# An antibody Fv against the cysteine motif of a heavy metal transporter

A histidine lies between two cysteines where a loop enters a helix in this betaproteobacterial heavy metal transporter. In this run, a script made substitutions in an antibody Fv directed at that protein. All structures and binding effects here were inferred by computation, not observed.

Target: MVTFEVKGMTCGHCAGLITKALKDLDSAAKVTIDIEQHLVSVVPIEATVEELQEAIVEAGYTQMPMV

Starting Fv: VH: QVQLQETGGGLVQPGGSMKISCVTSGFTEDSLFMSWVRQSPGKGLEWVAEIWYVDISETTYYAPSVKGRFTVSRDDSQNMVYLQMNNLRAEDTGIYYCAQWDDDIAVSAYWGQGTTVTVSS VL: DIVLTQTPLTLPVSPGQRATISCRASQSVEQGKYSLLNWYQQKPGQPPKLLVHAASNLVSGVPARFSGSGSGTDFTLTIHPVEPEDFATYYCQQESGIPATFGGGTKLEIK

Folding the sequences together gives this model.
């Protein structure tokens, strides 16, 4: 499981766009959203961490991996 | 192609409770983004509540005016989303729409016909 | 809350003319590469119908006489030429902030 902080994810629409970008990349991935904490957690099946980061950036958001 | 139908509206006294429902043909095993929006002569269109279901994650959001009184829930087996409304007030009177997000354009594109909730003595 | 102010409140026009409806947001509705500003049409006894999403993208099946423009806080819906079926109320909506909010509406009326 990989977790990203996405400070620009402040609304339901934002969370929806990020979720769509991740599912488009890795359709079997499991995505968990916490808007209050600005966290996106992903359990990828096929995608690498770098590919997940790029998908979030392509959706128009800045992300920071959590340790 | 998504079709929505609200049911369960009616007359209720102030302080009372009511549960309204939305059936949707767009309900999928993996995801659902749906909002409740109400419309009244005094306040126009007002977002009320939102439910996101992605995989095993469910997140709900409420407008400040209804938080603590309204609860959104879902039933996957019946393709239903519910709005439980407690401690109702006169200002909750209106037409309640369910609206579903279109994944391709990322916006609430599908709307039901609405169900009327009247809170009056 | 992001407040959306629509002008005018009522817009009388004749069929064949241009109608221009303004929506001003109290703060920017930009999110990433998107302007999270939508336009809806509503006729009496009907739910809102989406016309434009992300400021300028026409929904499939919406006539080309509708167009949206703008960015940041200032947005416009234009109808040209106005047809008889276009007399309705128009709402802008933002989904950038929580909660999502609607403008107060602009009623397009026959002159």

The prefixes H: and L: mark the antibody's heavy and light chains, each numbered sequentially; unprefixed residues, such as the histidine H13, are the target's. Each variant was compared with the reference, the best design up to that point.

## The CDR-H3, CDR-L1 and CDR-L3 loops

The starting Fv had no reliable pose, so its contacts were unknown. The first variant combined H:V107A in CDR-H3, L:L36F in CDR-L1 and L:G97L in CDR-L3. It was expected to hurt binding. The pose remained uncertain, leaving no structural explanation.

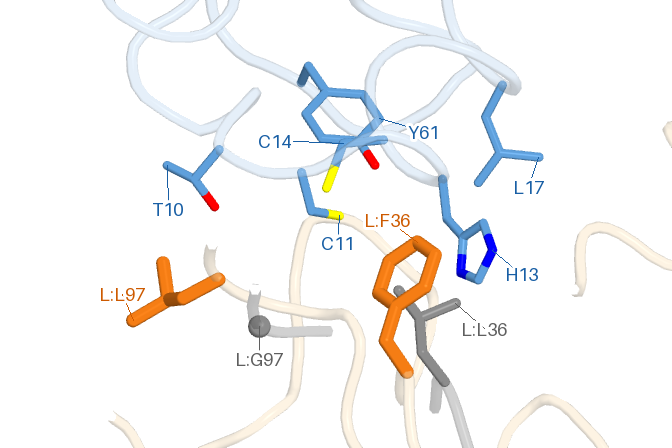
L:L36F and L:G97L near T10, C11 and H13, with old side chains gray, new ones orange and target residues blue. In every panel, a dashed line is a polar contact in that particular model; the text follows the consensus of the predictions, so the two can differ.

L:E95D and L:I98Y, both in CDR-L3, were predicted to make no difference. L:D95 did settle against H13, however, and L:Y98 grazed T10.

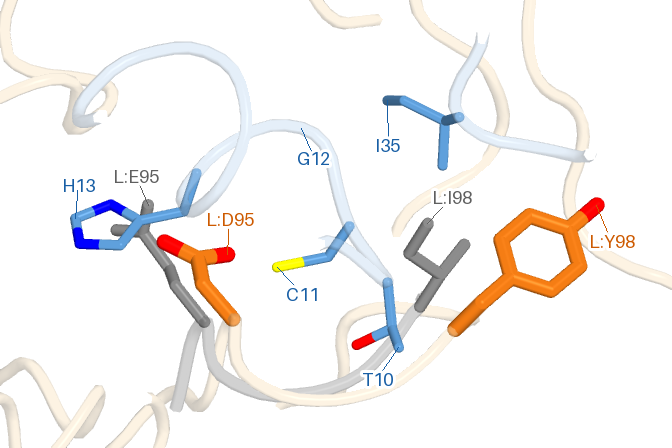
L:I98Y and L:E95D with T10, C11, G12 and H13.

L:E95D alone, which shortened the acidic side chain, was also predicted to be neutral. It yielded no dependable pose.

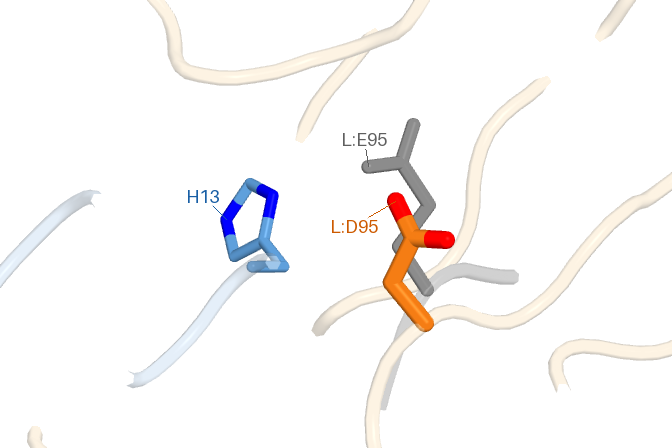
L:E95D beside H13.

Next came H:A106F, L:Q31R and L:S96A, one in each loop. Together they were predicted to stabilize the complex, and became the reference. H:F106 lay against H13, G16, L17 and K20, its backbone hydrogen-bonding to H13. L:R31 touched C14 and bonded to T10, as did the backbone of L:A96. Glycine leaves room on a helix face, so a ring over G16 plausibly anchored the pose, though no substitution was isolated.

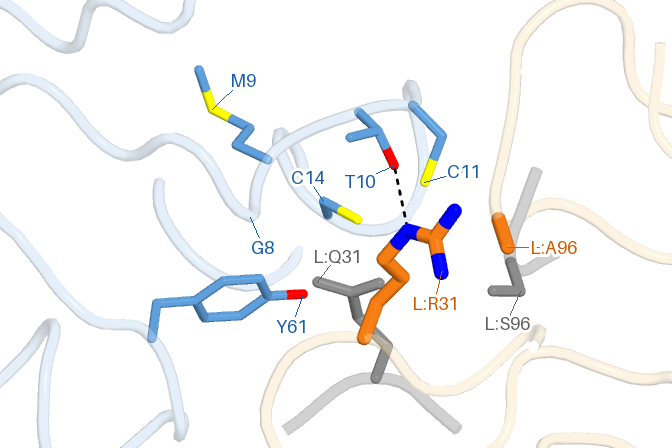
L:Q31R and L:S96A around T10, C11 and C14.

L:G97V replaced a glycine that only brushed T10 and C11. It was expected to help, and was carried forward. Valine touched them just as lightly, but L:I98 gained a main-chain hydrogen bond with T10, and L:Y34 reached H13. The branched residue may have acted by stiffening the loop.

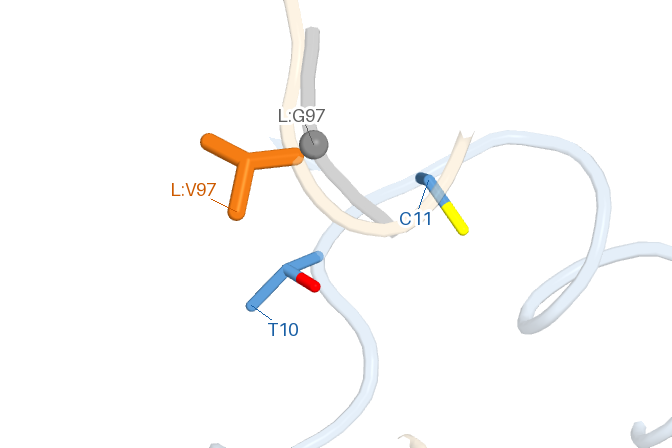
L:G97V next to T10 and C11.

## The cysteine motif and the opposite loop

H:I105L and L:R31I altered an isoleucine whose backbone bonded to H13 and an arginine that met T10 and C14. The pair was predicted to destabilize the complex severely. No credible pose survived. Isoleucine could not replace arginine's hydrogen bond, but leucine might also have reshaped CDR-H3.

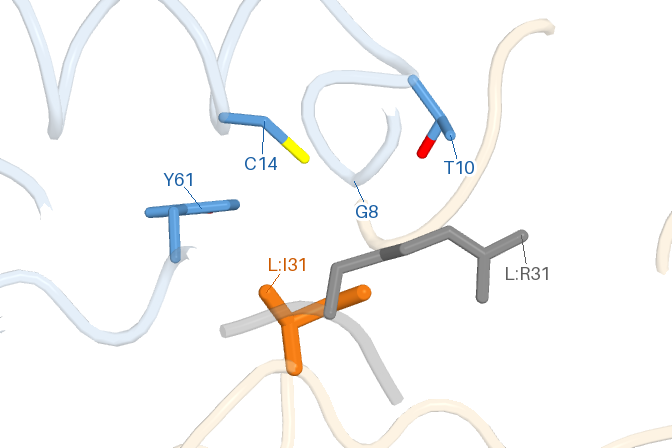
L:R31I with G8, T10, C14 and Y61.

L:G32N and L:I98F followed. The glycine had skimmed G60 and Y61, while the isoleucine packed against C11 and I35 and shared a main-chain bond with T10. This variant was expected to hurt. L:N32 bonded to the A59 backbone, but L:F98 traded its packing for E36. Contacts from H:W52 to C11, L:R31 to C14 and L:K33 to E58 vanished, suggesting that the added bulk shifted the fit.

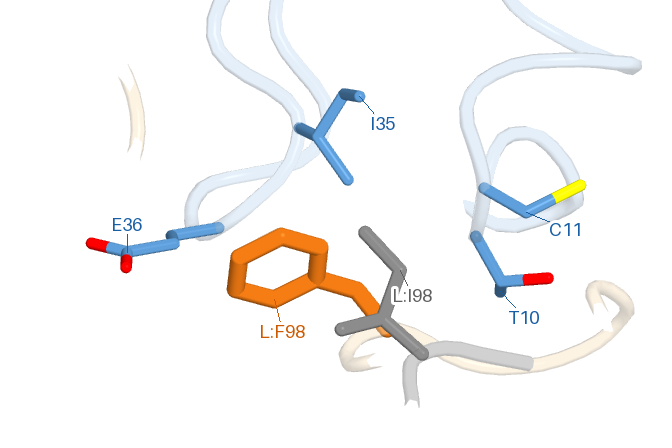
L:I98F among T10, C11, I35 and E36.

L:K33R was paired with L:E95D. The lysine had bonded to the E58 backbone and rested on A59 and G60; the glutamate barely reached C11. Predicted stability was essentially unchanged. Arginine reproduced lysine's contacts, as a similar long cation might, and aspartate only grazed C11 and H13.

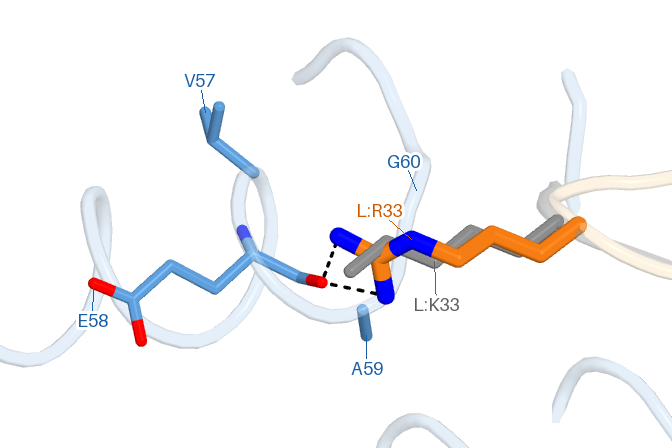
L:K33R along E58, A59 and G60.

## The strand edge and the helix face

H:V54D and H:D55V in CDR-H2 came with H:I105L. H:V54 had lightly touched T19 and V31, and H:I105 bonded to H13. H:D55 had formed a salt bridge with K23, packed against K30 and bonded to the V31 backbone. The variant was predicted to destabilize the complex. The pose became unreliable, perhaps because the charge was misplaced, although H:I105L had accompanied the earlier loss of pose too.

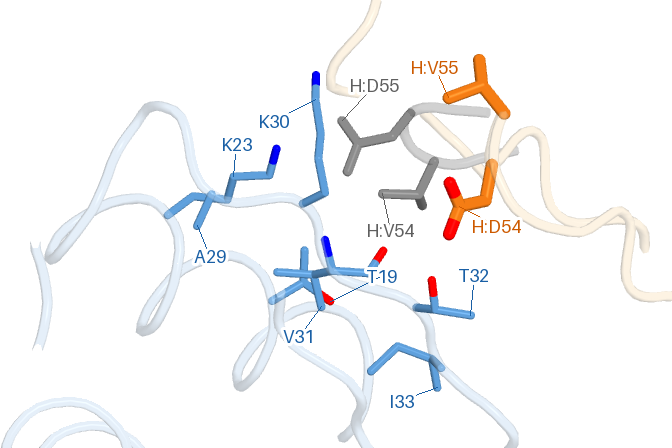
H:D55V and H:V54D, laid onto the earlier design's pose, near T19, K23, K30 and V31.

L:Y34G and L:L36M changed two residues touching H13, the tyrosine also reaching L17. They were expected neither to help nor to hurt. Methionine kept the H13 contact and glycine made no steady one, so the tyrosine ring seemed dispensable in this setting.

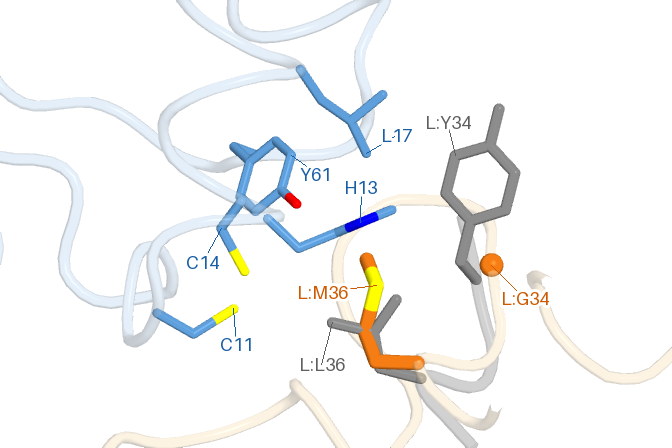
L:L36M and L:Y34G facing H13, C14 and L17.

H:F106A removed the ring spanning H13, G16, L17 and K20, while L:V97S replaced the valine skimming T10 and C11. This pair was expected to hurt. Serine kept those light touches, but alanine packed only against L17, with a backbone bond to H13. H:I105 and L:Y34 lost their H13 contacts. Thinner helix coverage or a looser CDR-L3 could have been responsible.

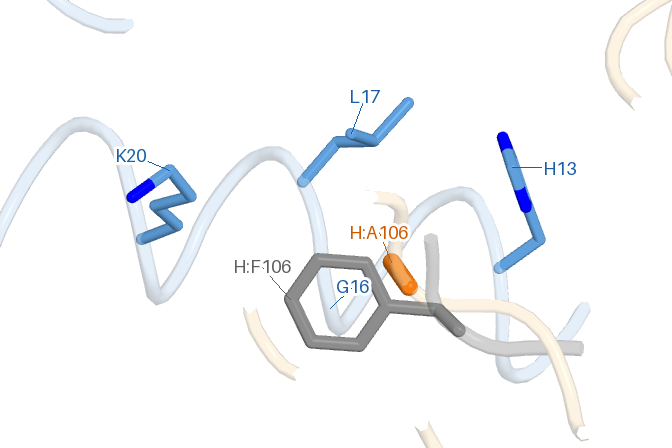
H:F106A over H13, G16, L17 and K20.

H:D55N neutralized the partner of K23, and H:F106I made the helix-covering ring aliphatic. Destabilization was predicted. Asparagine barely reached K23 and lost K30 and V31. Isoleucine retained G16, L17 and K20, and bonded to H13 through its backbone without packing there. Both the charge and the flat ring may have mattered.

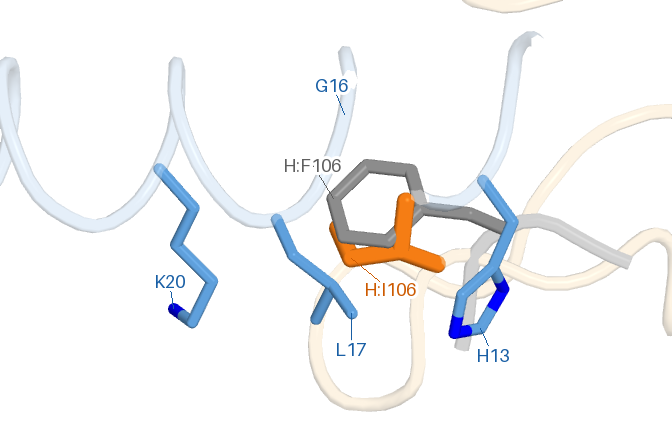
H:F106I against H13, G16, L17 and K20.

H:S57Q and L:L36F enlarged a serine bonded to T32 and a leucine resting on H13. The combination was expected to hurt. Glutamine merely packed against T32, while phenylalanine spread over H13, C14 and L17. H:W101 and H:F106 gained H13 contacts as H:I105 and L:Y34 lost theirs, a reshuffling that did not clearly explain the result.

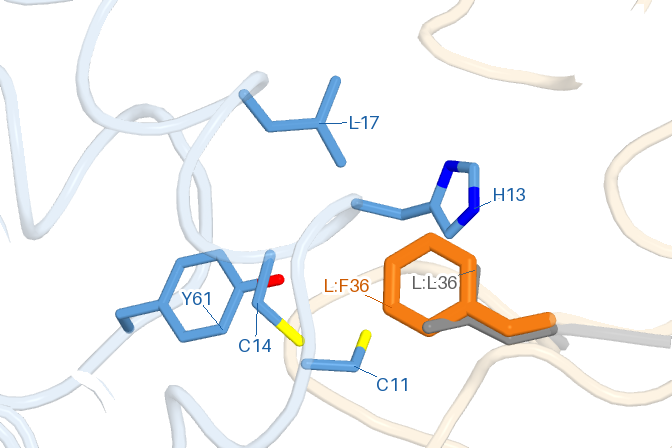
L:L36F with H13, C14 and L17.

## The rim around T10 and G12

L:R31Y and L:K33R replaced the arginine at T10 and C14 and the lysine at E58, A59 and G60. They were predicted to destabilize the complex. Tyrosine kept C14 but lost the T10 bond, and L:R33 lost G60. Since L:K33R had been tolerated before, tyrosine was the likelier cause.

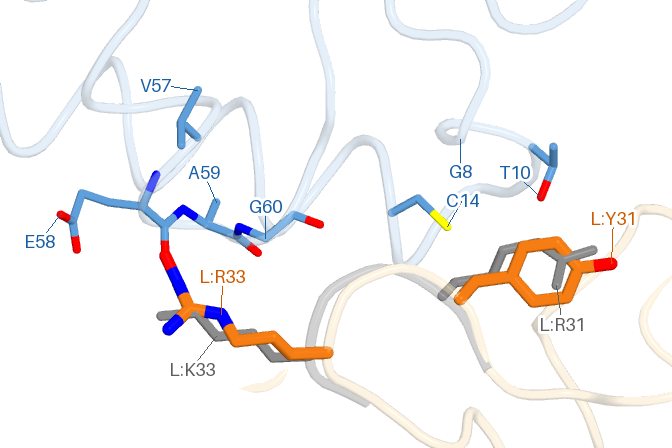
L:R31Y and L:K33R near T10, C14, E58 and A59.

H:S57Q returned with L:I98Y, replacing the serine at T32 and the isoleucine at T10, C11 and I35. The pair was expected to help, and became the reference. Glutamine now bonded to the I33 backbone. Tyrosine kept C11 and exchanged the T10 bond for one to the G12 backbone, while H:F33 packed against G16 and H:V54 against T19 and V31. Polar tips reaching exposed backbone may have outweighed lost contacts elsewhere, though each substitution had appeared earlier without benefit.

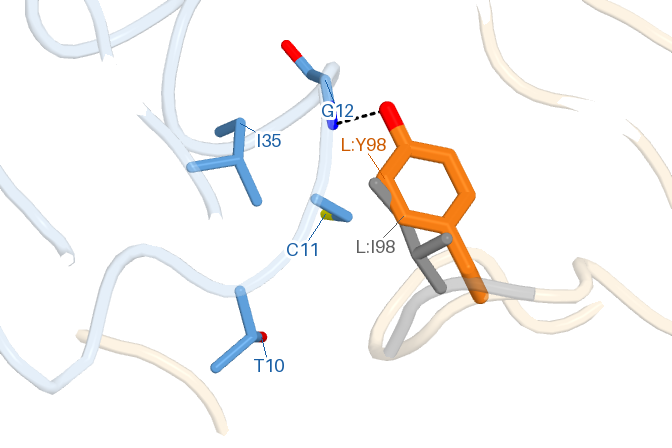
L:I98Y with T10, C11, G12 and I35.

L:R31S and L:E95D shortened the arginine at T10 and C14 and a glutamate grazing C11 and H13. They were predicted to stabilize the complex, and both were kept. Serine hydrogen-bonded to the G8 backbone and Y61. Aspartate bonded to and packed against H13, which H:V107 also reached. As L:E95D had previously looked neutral, its value may have depended on the serine or the remodelled surroundings.

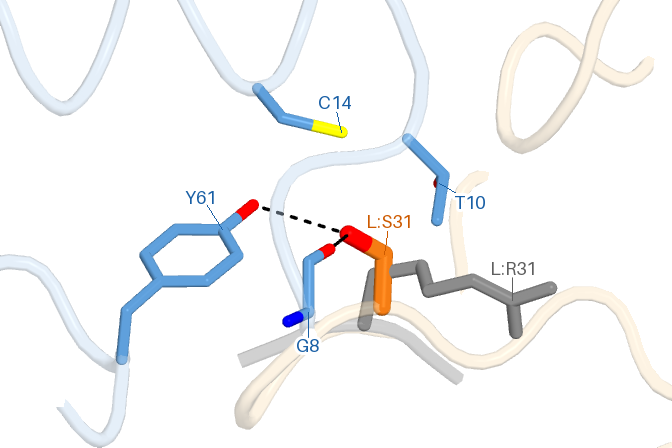
L:R31S near G8, T10, C14 and Y61.

L:L36F was then combined with L:A100Y; the leucine had touched H13, and the alanine nothing consistently. No appreciable change in stability was predicted. Phenylalanine added L17, and tyrosine met C11 and the G12 backbone, perhaps duplicating the role of L:Y98.

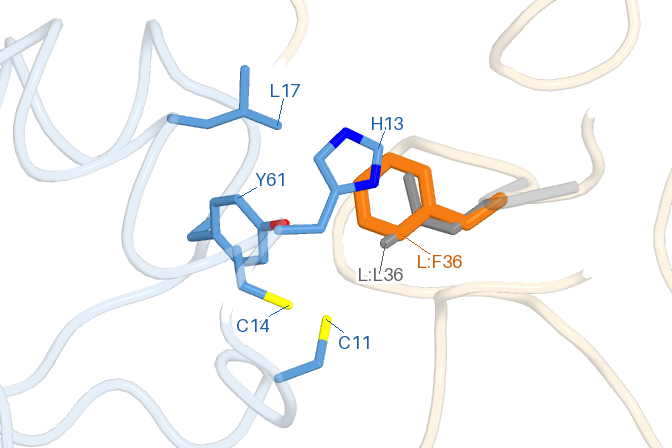
L:L36F beside C11, H13, C14 and L17.

## The whole interface

The best design was the reference established by L:R31S and L:E95D. It differed from the start by H:S57Q, H:A106F, L:Q31S, L:E95D, L:S96A, L:G97V and L:I98Y. It was predicted to form a far more stable complex, with moderate confidence in the interface.

Final Fv: VH: QVQLQETGGGLVQPGGSMKISCVTSGFTEDSLFMSWVRQSPGKGLEWVAEIWYVDIQETTYYAPSVKGRFTVSRDDSQNMVYLQMNNLRAEDTGIYYCAQWDDDIFVSAYWGQGTTVTVSS VL: DIVLTQTPLTLPVSPGQRATISCRASQSVESGKYSLLNWYQQKPGQPPKLLVHAASNLVSGVPARFSGSGSGTDFTLTIHPVEPEDFATYYCQQDAVYPATFGGGTKLEIK

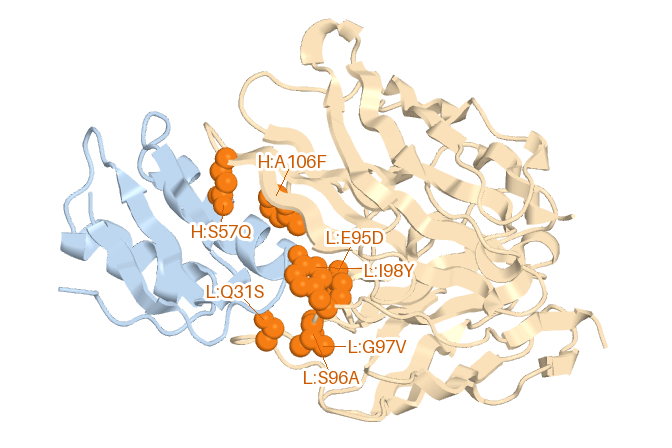
The final complex, with the target pale blue, the binder pale orange and side chains differing from the start as orange spheres.

The predictions favored an aromatic H:F106 across the helix, with H13 enclosed by H:V107, L:L36 and a short, acidic L:D95. Acidic H:D55 and H:D104 paired with K23 and K20, while H:W52 covered G12, A15, I33 and I35. Around the rim, they favored hydrogen bonds to exposed backbone, from L:S31 to G8, L:Y98 to G12 and H:Q57 to I33, with L:A96 and L:V97 beside T10.

Most of these preferences rested on combined substitutions or modelled contacts; only L:G97V showed a predicted benefit alone. With that caveat, the predictions argued against removing the ring at H:106 or the charge at H:55, introducing leucine at H:105, or placing bulky hydrophobic residues at L:31. Extra bulk at L:36 added contacts but never accompanied a predicted gain.